Mutations in a nanobody designed against bacterial flavoredoxin

The starting design is a 113-residue nanobody that sits against flavoredoxin through CDR2, CDR3 and part of its framework. All structures and effects on binding described here are computed estimates, and none has been tested experimentally.

Target sequence: MELKEISPEAIMDNIFKLIGKDWMLVTAGTDVSFNTMTAAWGGLGVLWDKKICFCVIRPTRYTYTFMEKHEGFTLSFFEEQYRGALTYCGTKSGKDVDKIAQTGLTPVFDNGIIYFSEARLVIVCRKIGSSA

Starting nanobody, numbered sequentially along the chain: DVQLQASGGGSVQAGGSLRLSCVASQNLSSDWAMGWYRQVPGSQRERVALIVKGKTYYAGSVEGRFTISRDNAKNSIYLQMNNLKPEDSAVYYCRAARRTGYWGQGTQVTVSS

Predicted starting complex, target first:
């Protein structure tokens, strides 16, 4: 499958299913050090003429420090055959296990953006705020 | 488009070694993910090794026995397979991926007990 750049308006998915049922991988970091985790809490919307997203990351998760340190992150979405990989990434910490080795997912390093080649949809995000 | 040519398969007794080679049609930078996959008839293709940005990742079933390596000067990746077991018998495929993934044709590995 080849990923092609699209505008946010071209996303045709039901957002409640996309995030809450299909889940997503939240990925942040650099080609030297990155981390990913599964999230099912978040949203997409429009605020002050900007297309925005949000996700909820618990401070106890290893990915939290990557989200704090870096201004960019990605949301990766997958077909159902990758449910096992998403379950693994949601129940294990990248501090304790090698998620890339264990899931078989393929990281893509694209001009400082990190996502997975198996994803069917990738949303590339820049952090504009955070709240505890 | 990237063309990939895999070779080096063959028959070997259990405990033996083989080295697979995969040559790309063009020079690929280190940010391309290069990997080896294997498939037995009736099963899904499984990844056994990956190299990207100088880091390597292995399936648990081959860790410590298989080594992936990359030679950019030769546009090639290799899989050194040591201490082979009958369950390692499969068709092995190489893959190169970034935004788009490319597959090589398979090479058969047969390990007899």
């Amino acid at each position: 499958m080849e990923l092609k750049e699209i505008s946010p308006e071209a996303i045709m998915d039901n957002i409640f299913k996309l995030i809450g049922k299909d889940w997503m991988l939240v990925t942040a970091g650099t080609d030297v050090s990155f981390n990913t985790m599964t999230a099912a809490w978040g949203g997409l919307g429009v605020l002050w003429d900007k297309k925005i997203c949000f996700c909820v990351i618990r401070p106890t998760r290893y990915t939290y420090t990557f989200m704090e340190k870096h201004e960019g992150f990605t949301l990766s979405f997958f077909e159902e055959q990758y449910r096992g990989a998403l379950t693994y990434c949601g129940t294990k910490s990248g501090k304790d296990v090698d998620k890339i080795a264990q899931t078989g997912l393929t990281p893509v390093f694209d001009n400082g953006i990190i996502y997975f080649s198996e994803a069917r949809l990738v949303i590339v995000c820049r952090k504009i705020g955070s709240s505890a | 488009d990237v063309q990939l040519q895999a070779s080096g398969g063959g028959s070997v007794q259990a405990g033996g070694s083989l080295r697979l080679s995969c040559v790309a049609s063009q020079n690929l930078s280190s940010d391309w993910a290069m990997g080896w996959y294997r498939q037995v008839p009736g099963s899904q293709r499984e990844r056994v090794a990956l190299i990207v940005k100088g880091k390597t990742y292995y399936a648990g079933s081959v860790e410590g026995r298989f080594t992936i390596s990359r030679d950019n000067a030769k546009n090639s990746i290799y899989l050194q397979m040591n201490n082979l077991k009958p369950e390692d018998s499969a068709v092995y495929y190489c893959r190169a991926a970034r935004r788009t993934g490319y597959w090589g044709q398979g090479t058969q590995v047969t390990v007899s007990s």

Framework residue R47 hydrogen-bonds to the target backbone at I100, G104 and L105. In CDR2, V52 and K53 rest on the target's strand residue F109, and K53 also forms a salt bridge with target D31. Nearby, the binder's Y57 lies against target D98 and the helical residues I100 and A101. In CDR3, R99 pairs with target D110 and T100 contacts target E2. Each candidate is compared with the parent sequence, the best design up to that point.

1. Assessment of L50→F + R99→S places the candidate far below the parent sequence in predicted binding. In the parent, CDR2 residue L50 lightly touches target I100 and L105 to P107, while R99 forms its salt bridge with target D110. The candidate has no reliable pose. Serine cannot supply that charge and phenylalanine may crowd its site, but the two effects cannot be separated.

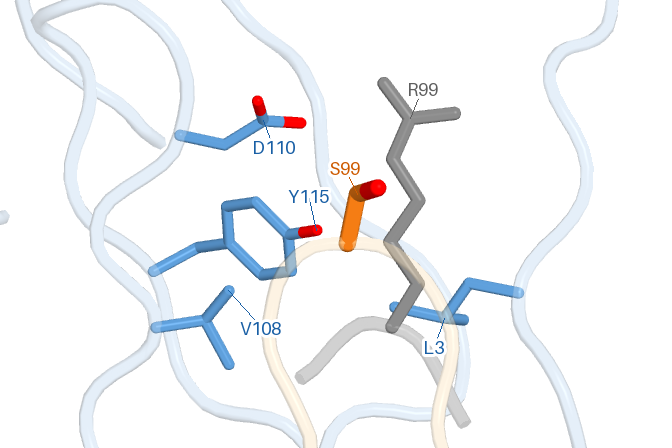
R99→S beside target L3, V108, D110 and Y115, with the old side chain in gray, the new one in orange and target residues in blue. Here and below, any dashes link polar atoms that lie close in one sampled model; the text follows the consensus of the predictions, so the two can differ.

2. After Y57→N + R95→T, the binder is expected to bind much more loosely. Y57 normally covers target D98, I100 and A101, whereas R95, at the base of CDR3, only grazes target T106, S117 and E118. No dependable placement is found. Losing the ring against the helix is a plausible cause, although the threonine may contribute.

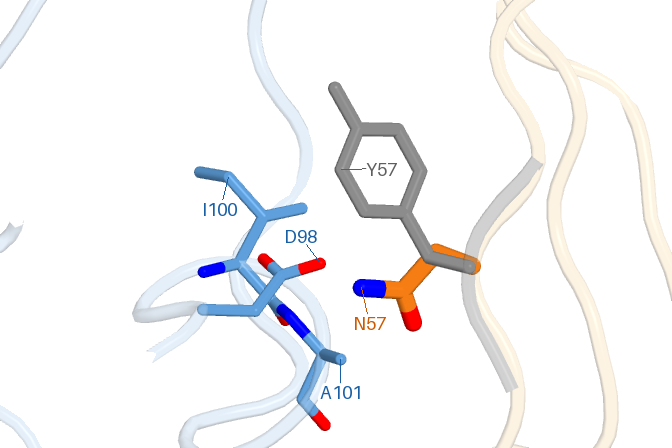
Y57→N laid onto the earlier design's pose, with target D98, I100 and A101.

3. For R98→N, the predicted effect on binding is neutral. Arginine and asparagine at this CDR3 position both make only glancing contact with target V108 and S117, suggesting that the long, charged side chain adds little. The parent is retained.

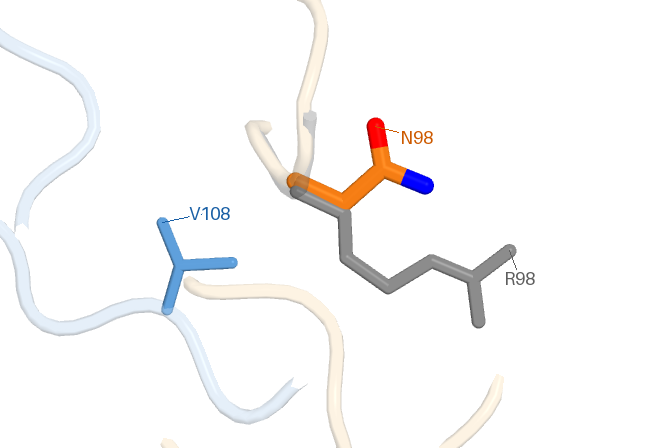
R98→N next to target V108.

4. When R95→K + R98→K is introduced into the parent sequence, predicted binding improves. Both CDR3 positions stay positive but give up their guanidinium groups. K95 loses the arginine's faint contacts and has no steady partner, while K98 brushes target F109 in addition to V108 and S117. These small shifts do not explain the gain, and neither mutation can be credited alone. This candidate becomes the parent.

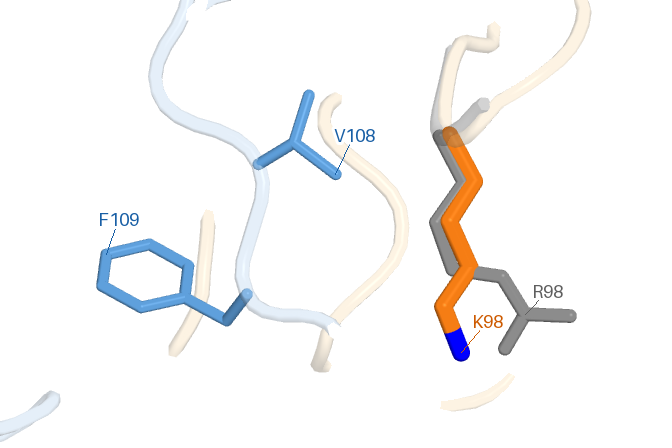
R98→K next to target V108 and F109.

5. Next to the parent sequence, the L50→V + G101→L variant is predicted to bind far worse. Valine shortens the CDR2 side chain facing target I100 and L105 to P107. Leucine replaces a CDR3 glycine that just reaches target M1. The model cannot place the binder with confidence. Either lost reach at position 50 or added bulk and reduced backbone freedom at 101 could be responsible.

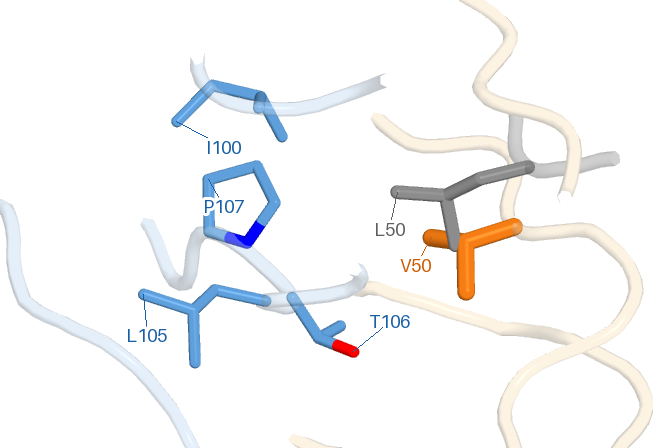
L50→V with target I100, L105, T106 and P107.

6. The next candidate carries D31→W + Y57→I and is modeled as a much looser binder than the parent. The binder's D31, in CDR1, makes slight contact with target F109, and Y57 lies on the helix around target I100. Neither replacement can be located reliably. Isoleucine is hydrophobic but may be a poor substitute for a flat ring, and tryptophan may be too large for its position.

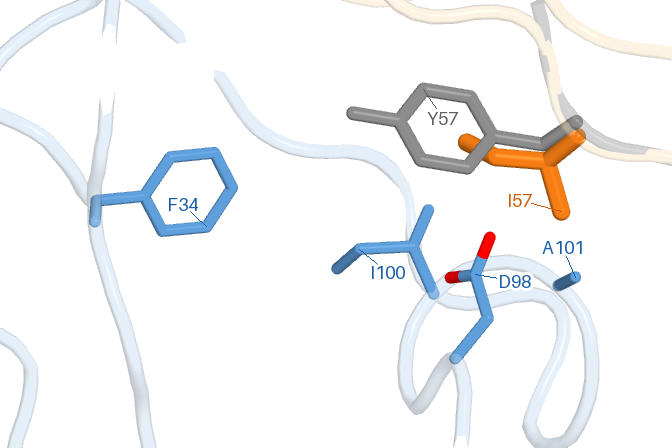
Y57→I laid onto the earlier design's pose, with target F34, D98, I100 and A101.

7. Evaluation of R99→I + G101→L puts its predicted binding well below the parent's. This CDR3 pair removes the charge that meets target D110 and fills the glycine position near target M1, and no trustworthy pose results. Each position has now been changed in two strongly disfavored pairs, without either being isolated.

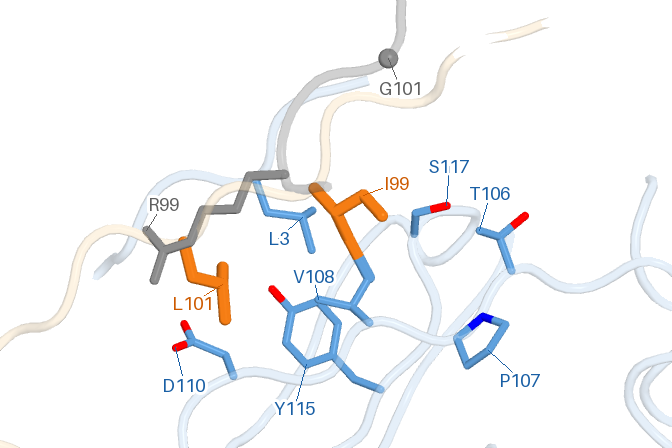
R99→I + G101→L with target L3, T106 to V108, D110, Y115 and S117.

8. After R99→Y, the binder likely binds much more loosely. The tyrosine still reaches target D110, resting against it and forming a hydrogen bond, but the salt bridge is gone. Since this is the only mutation, it suggests that a neutral hydrogen bond cannot replace a positive charge opposite this carboxylate.

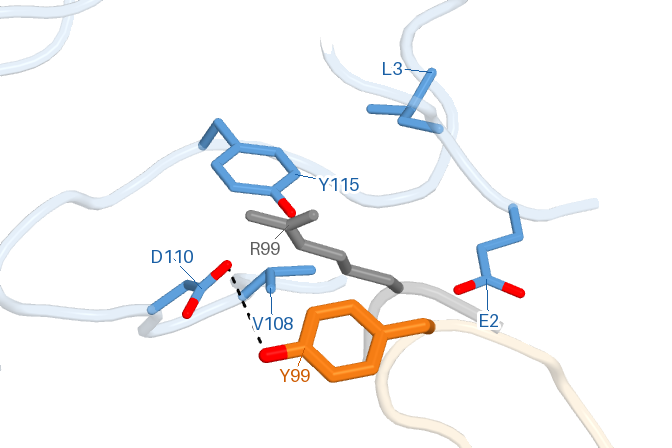
R99→Y with target E2, L3, V108, D110 and Y115.

9. For R99→F, the computed verdict on binding is strongly unfavorable. Phenylalanine offers target D110 neither a charge nor a hydroxyl, and the binder no longer settles into a credible pose. Aromatic bulk appears unable to make up for the ion pair.

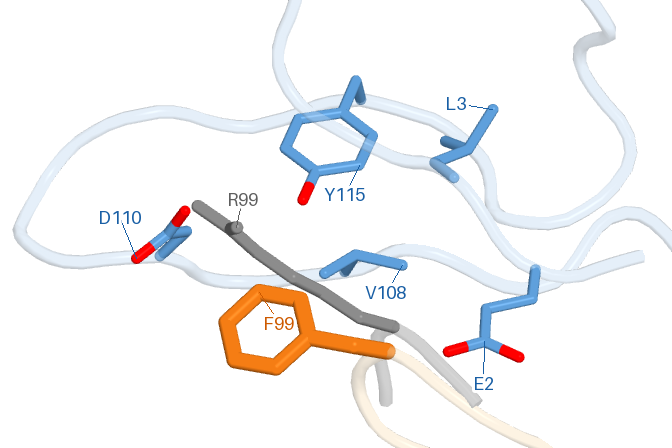
R99→F with target E2, L3, V108, D110 and Y115.

10. When Y57→F + Y58→F is introduced, predicted binding is essentially unchanged. Both CDR2 rings behave as before: F57 covers target D98, I100 and A101, and F58 skims A101. The binder's K98 also comes to rest on target D110, without evident benefit. The two hydroxyls seem dispensable, and the parent is kept.

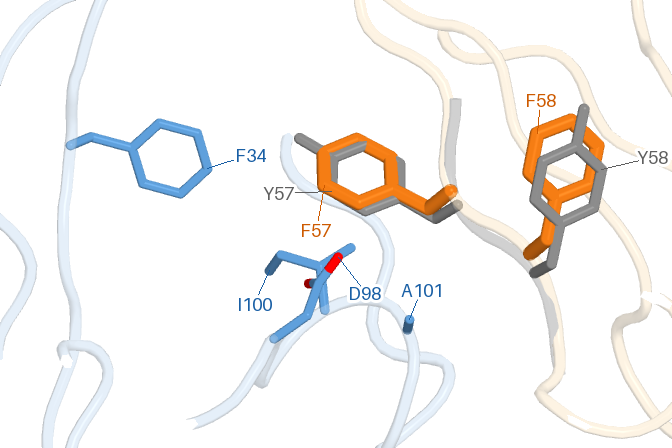
Y57→F + Y58→F with target F34, D98, I100 and A101.

11. Compared with the parent sequence, the R99→V variant is expected to bind far worse. The short side chain loses target D110 and only grazes M1, L3 and Y115. Tyrosine, phenylalanine and valine differ in size and polarity, so their shared lack of positive charge is the simplest explanation for all three results.

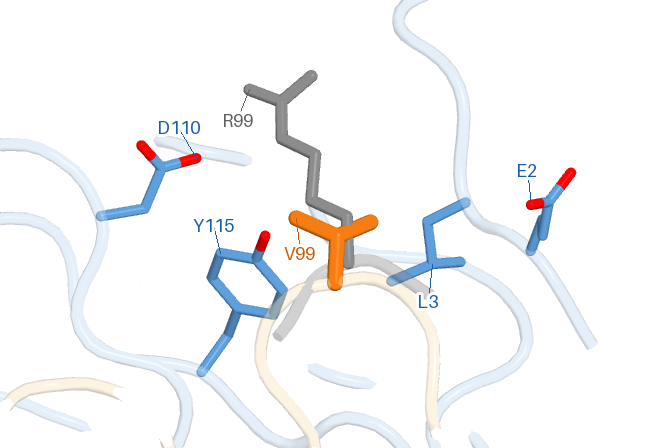
R99→V with target E2, L3, D110 and Y115.

12. Here Y57→F is evaluated alone, and the binder is predicted to be about as tight as the parent. The ring keeps its contacts with target D98, I100 and A101. Elsewhere, the binder's K55 leans on target V32 and its K98 on target D110, with no net gain. The helix apparently uses the ring rather than the hydroxyl. The mutation is not carried forward.

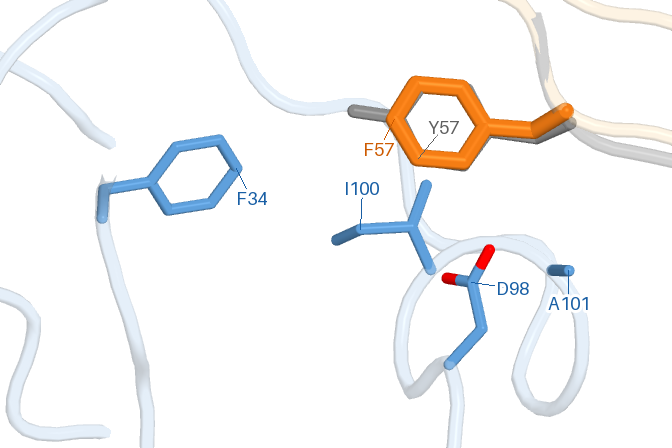
Y57→F with target F34, D98, I100 and A101.

13. Assessment of K98→L places it above the parent sequence in predicted binding. Where lysine only brushes target V108, F109 and S117, leucine sits firmly on V108 and D110. The binder's D31 also settles onto target F109, and R99 lies more closely against target D110. A branched hydrocarbon plausibly suits the valine on this strand better than arginine, asparagine or lysine, none of which does more than graze it. This candidate becomes the parent.

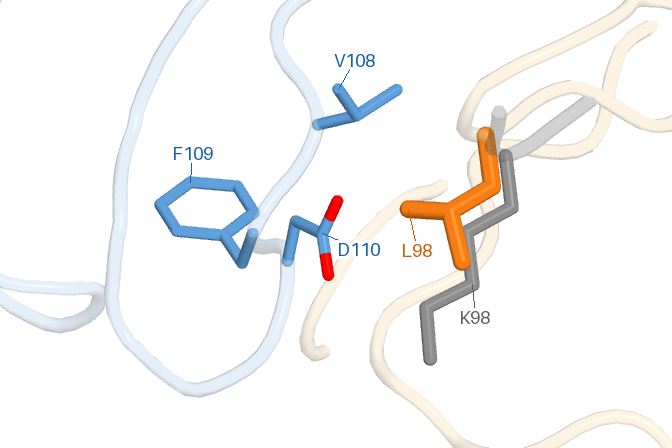
K98→L with target V108, F109 and D110.

14. After T100→G + Y102→W, the binder likely binds as before. In CDR3, glycine exchanges the threonine's close contact with target E2 for light touches on M1 and E2. Tryptophan just reaches E2, where tyrosine has no steady contact. The target's N-terminal loop appears tolerant of these changes, and the parent stands.

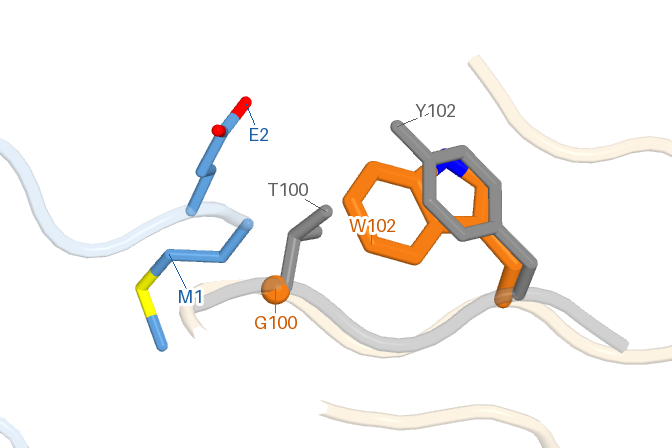
T100→G + Y102→W near target M1 and E2.

15. For V52→F + K55→W, the predicted effect on binding is strongly unfavorable. Both CDR2 residues actually touch more of the target. F52 extends from target F109 to F34, P107 and V108, while W55 spreads across target D31 to F34. However, the hydrogen bond from K55 to the backbone of target V32 is lost. That loss, or strain from fitting two large rings, may outweigh the added surface.

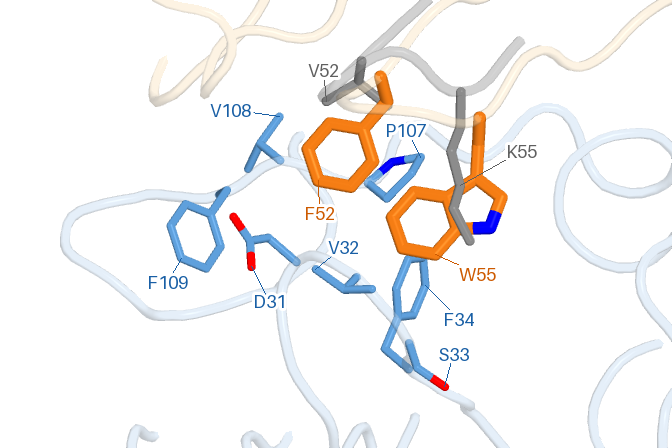
V52→F + K55→W with target D31 to F34 and P107 to F109.

16. When T100→G is introduced alone, modeled binding stays about the same. Close contact with target E2 again gives way to glancing contact with M1 and E2, and the binder's Y102 now hydrogen-bonds to E2. This may offset the loss, or the threonine may simply contribute little. The parent is retained.

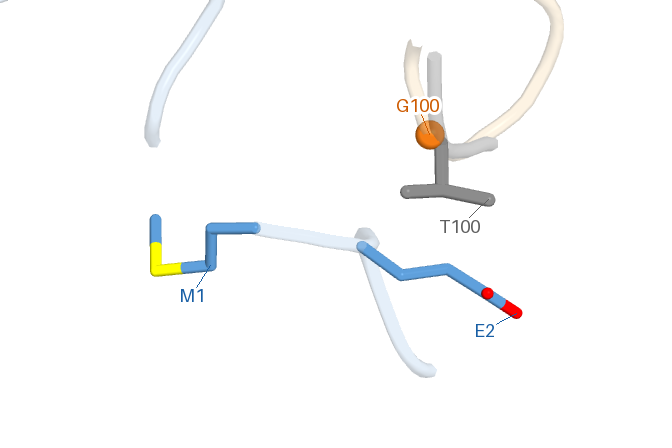
T100→G near target M1 and E2.

17. Next to the parent sequence, the A33→M + L50→N variant is predicted to bind much worse. In the parent, CDR1 residue A33 barely meets target T106 to V108, and L50 rests on T106. The candidate yields no convincing pose. Methionine may overfill a small space, or polar asparagine may suit the leucine's site poorly.

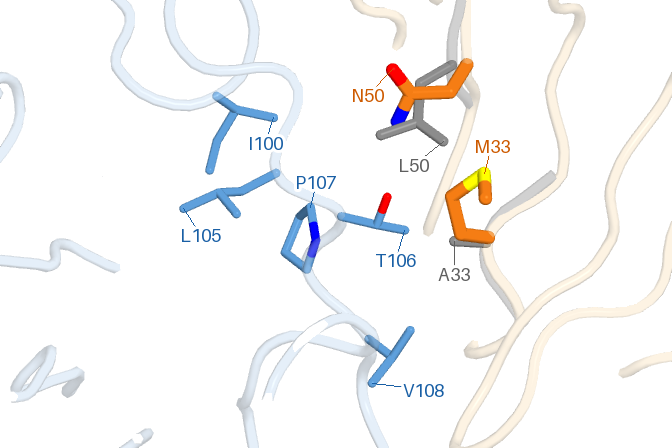
A33→M + L50→N laid onto the earlier design's pose, with target I100 and L105 to V108.

The best design overall is candidate 13, which differs from the start by R95→K + R98→L. It is predicted to bind far better than the starting design, although confidence in its modeled interface is moderate.

Final nanobody: DVQLQASGGGSVQAGGSLRLSCVASQNLSSDWAMGWYRQVPGSQRERVALIVKGKTYYAGSVEGRFTISRDNAKNSIYLQMNNLKPEDSAVYYCKAALRTGYWGQGTQVTVSS

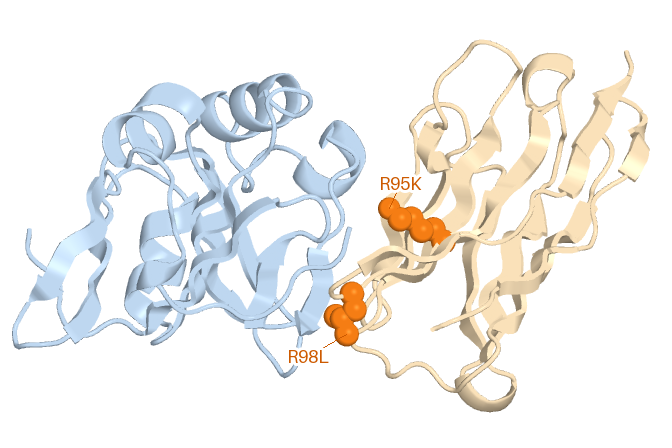
The final complex, with the target in pale blue, the binder in pale orange and side chains that differ from the start as orange spheres.

The predictions favor a binder that pairs a positive charge with target D110 and covers the neighboring V108 with a hydrophobic side chain. R99 supplies the charge, and every neutral replacement tried is strongly disfavored. L98 supplies the packing, and comes with K95, whose separate contribution is unknown. Against the target's I100 and A101 helix, either tyrosine or phenylalanine serves at binder position 57, while non-aromatic replacements, tried only in pairs, fare poorly.

Binder R47 and K53 are never varied, but their hydrogen bonds to the target backbone and salt bridge with target D31, respectively, are present in both the starting and final models. Evidence from paired mutations supports keeping leucine at binder position 50, valine at 52 and lysine at 55, and avoiding added bulk at 31, 33 and 101. Binder positions 58, 100 and 102 tolerate the changes tried. The main things the predictions advise against are removing the charge opposite target D110 and enlarging CDR2 side chains simply to gain contact.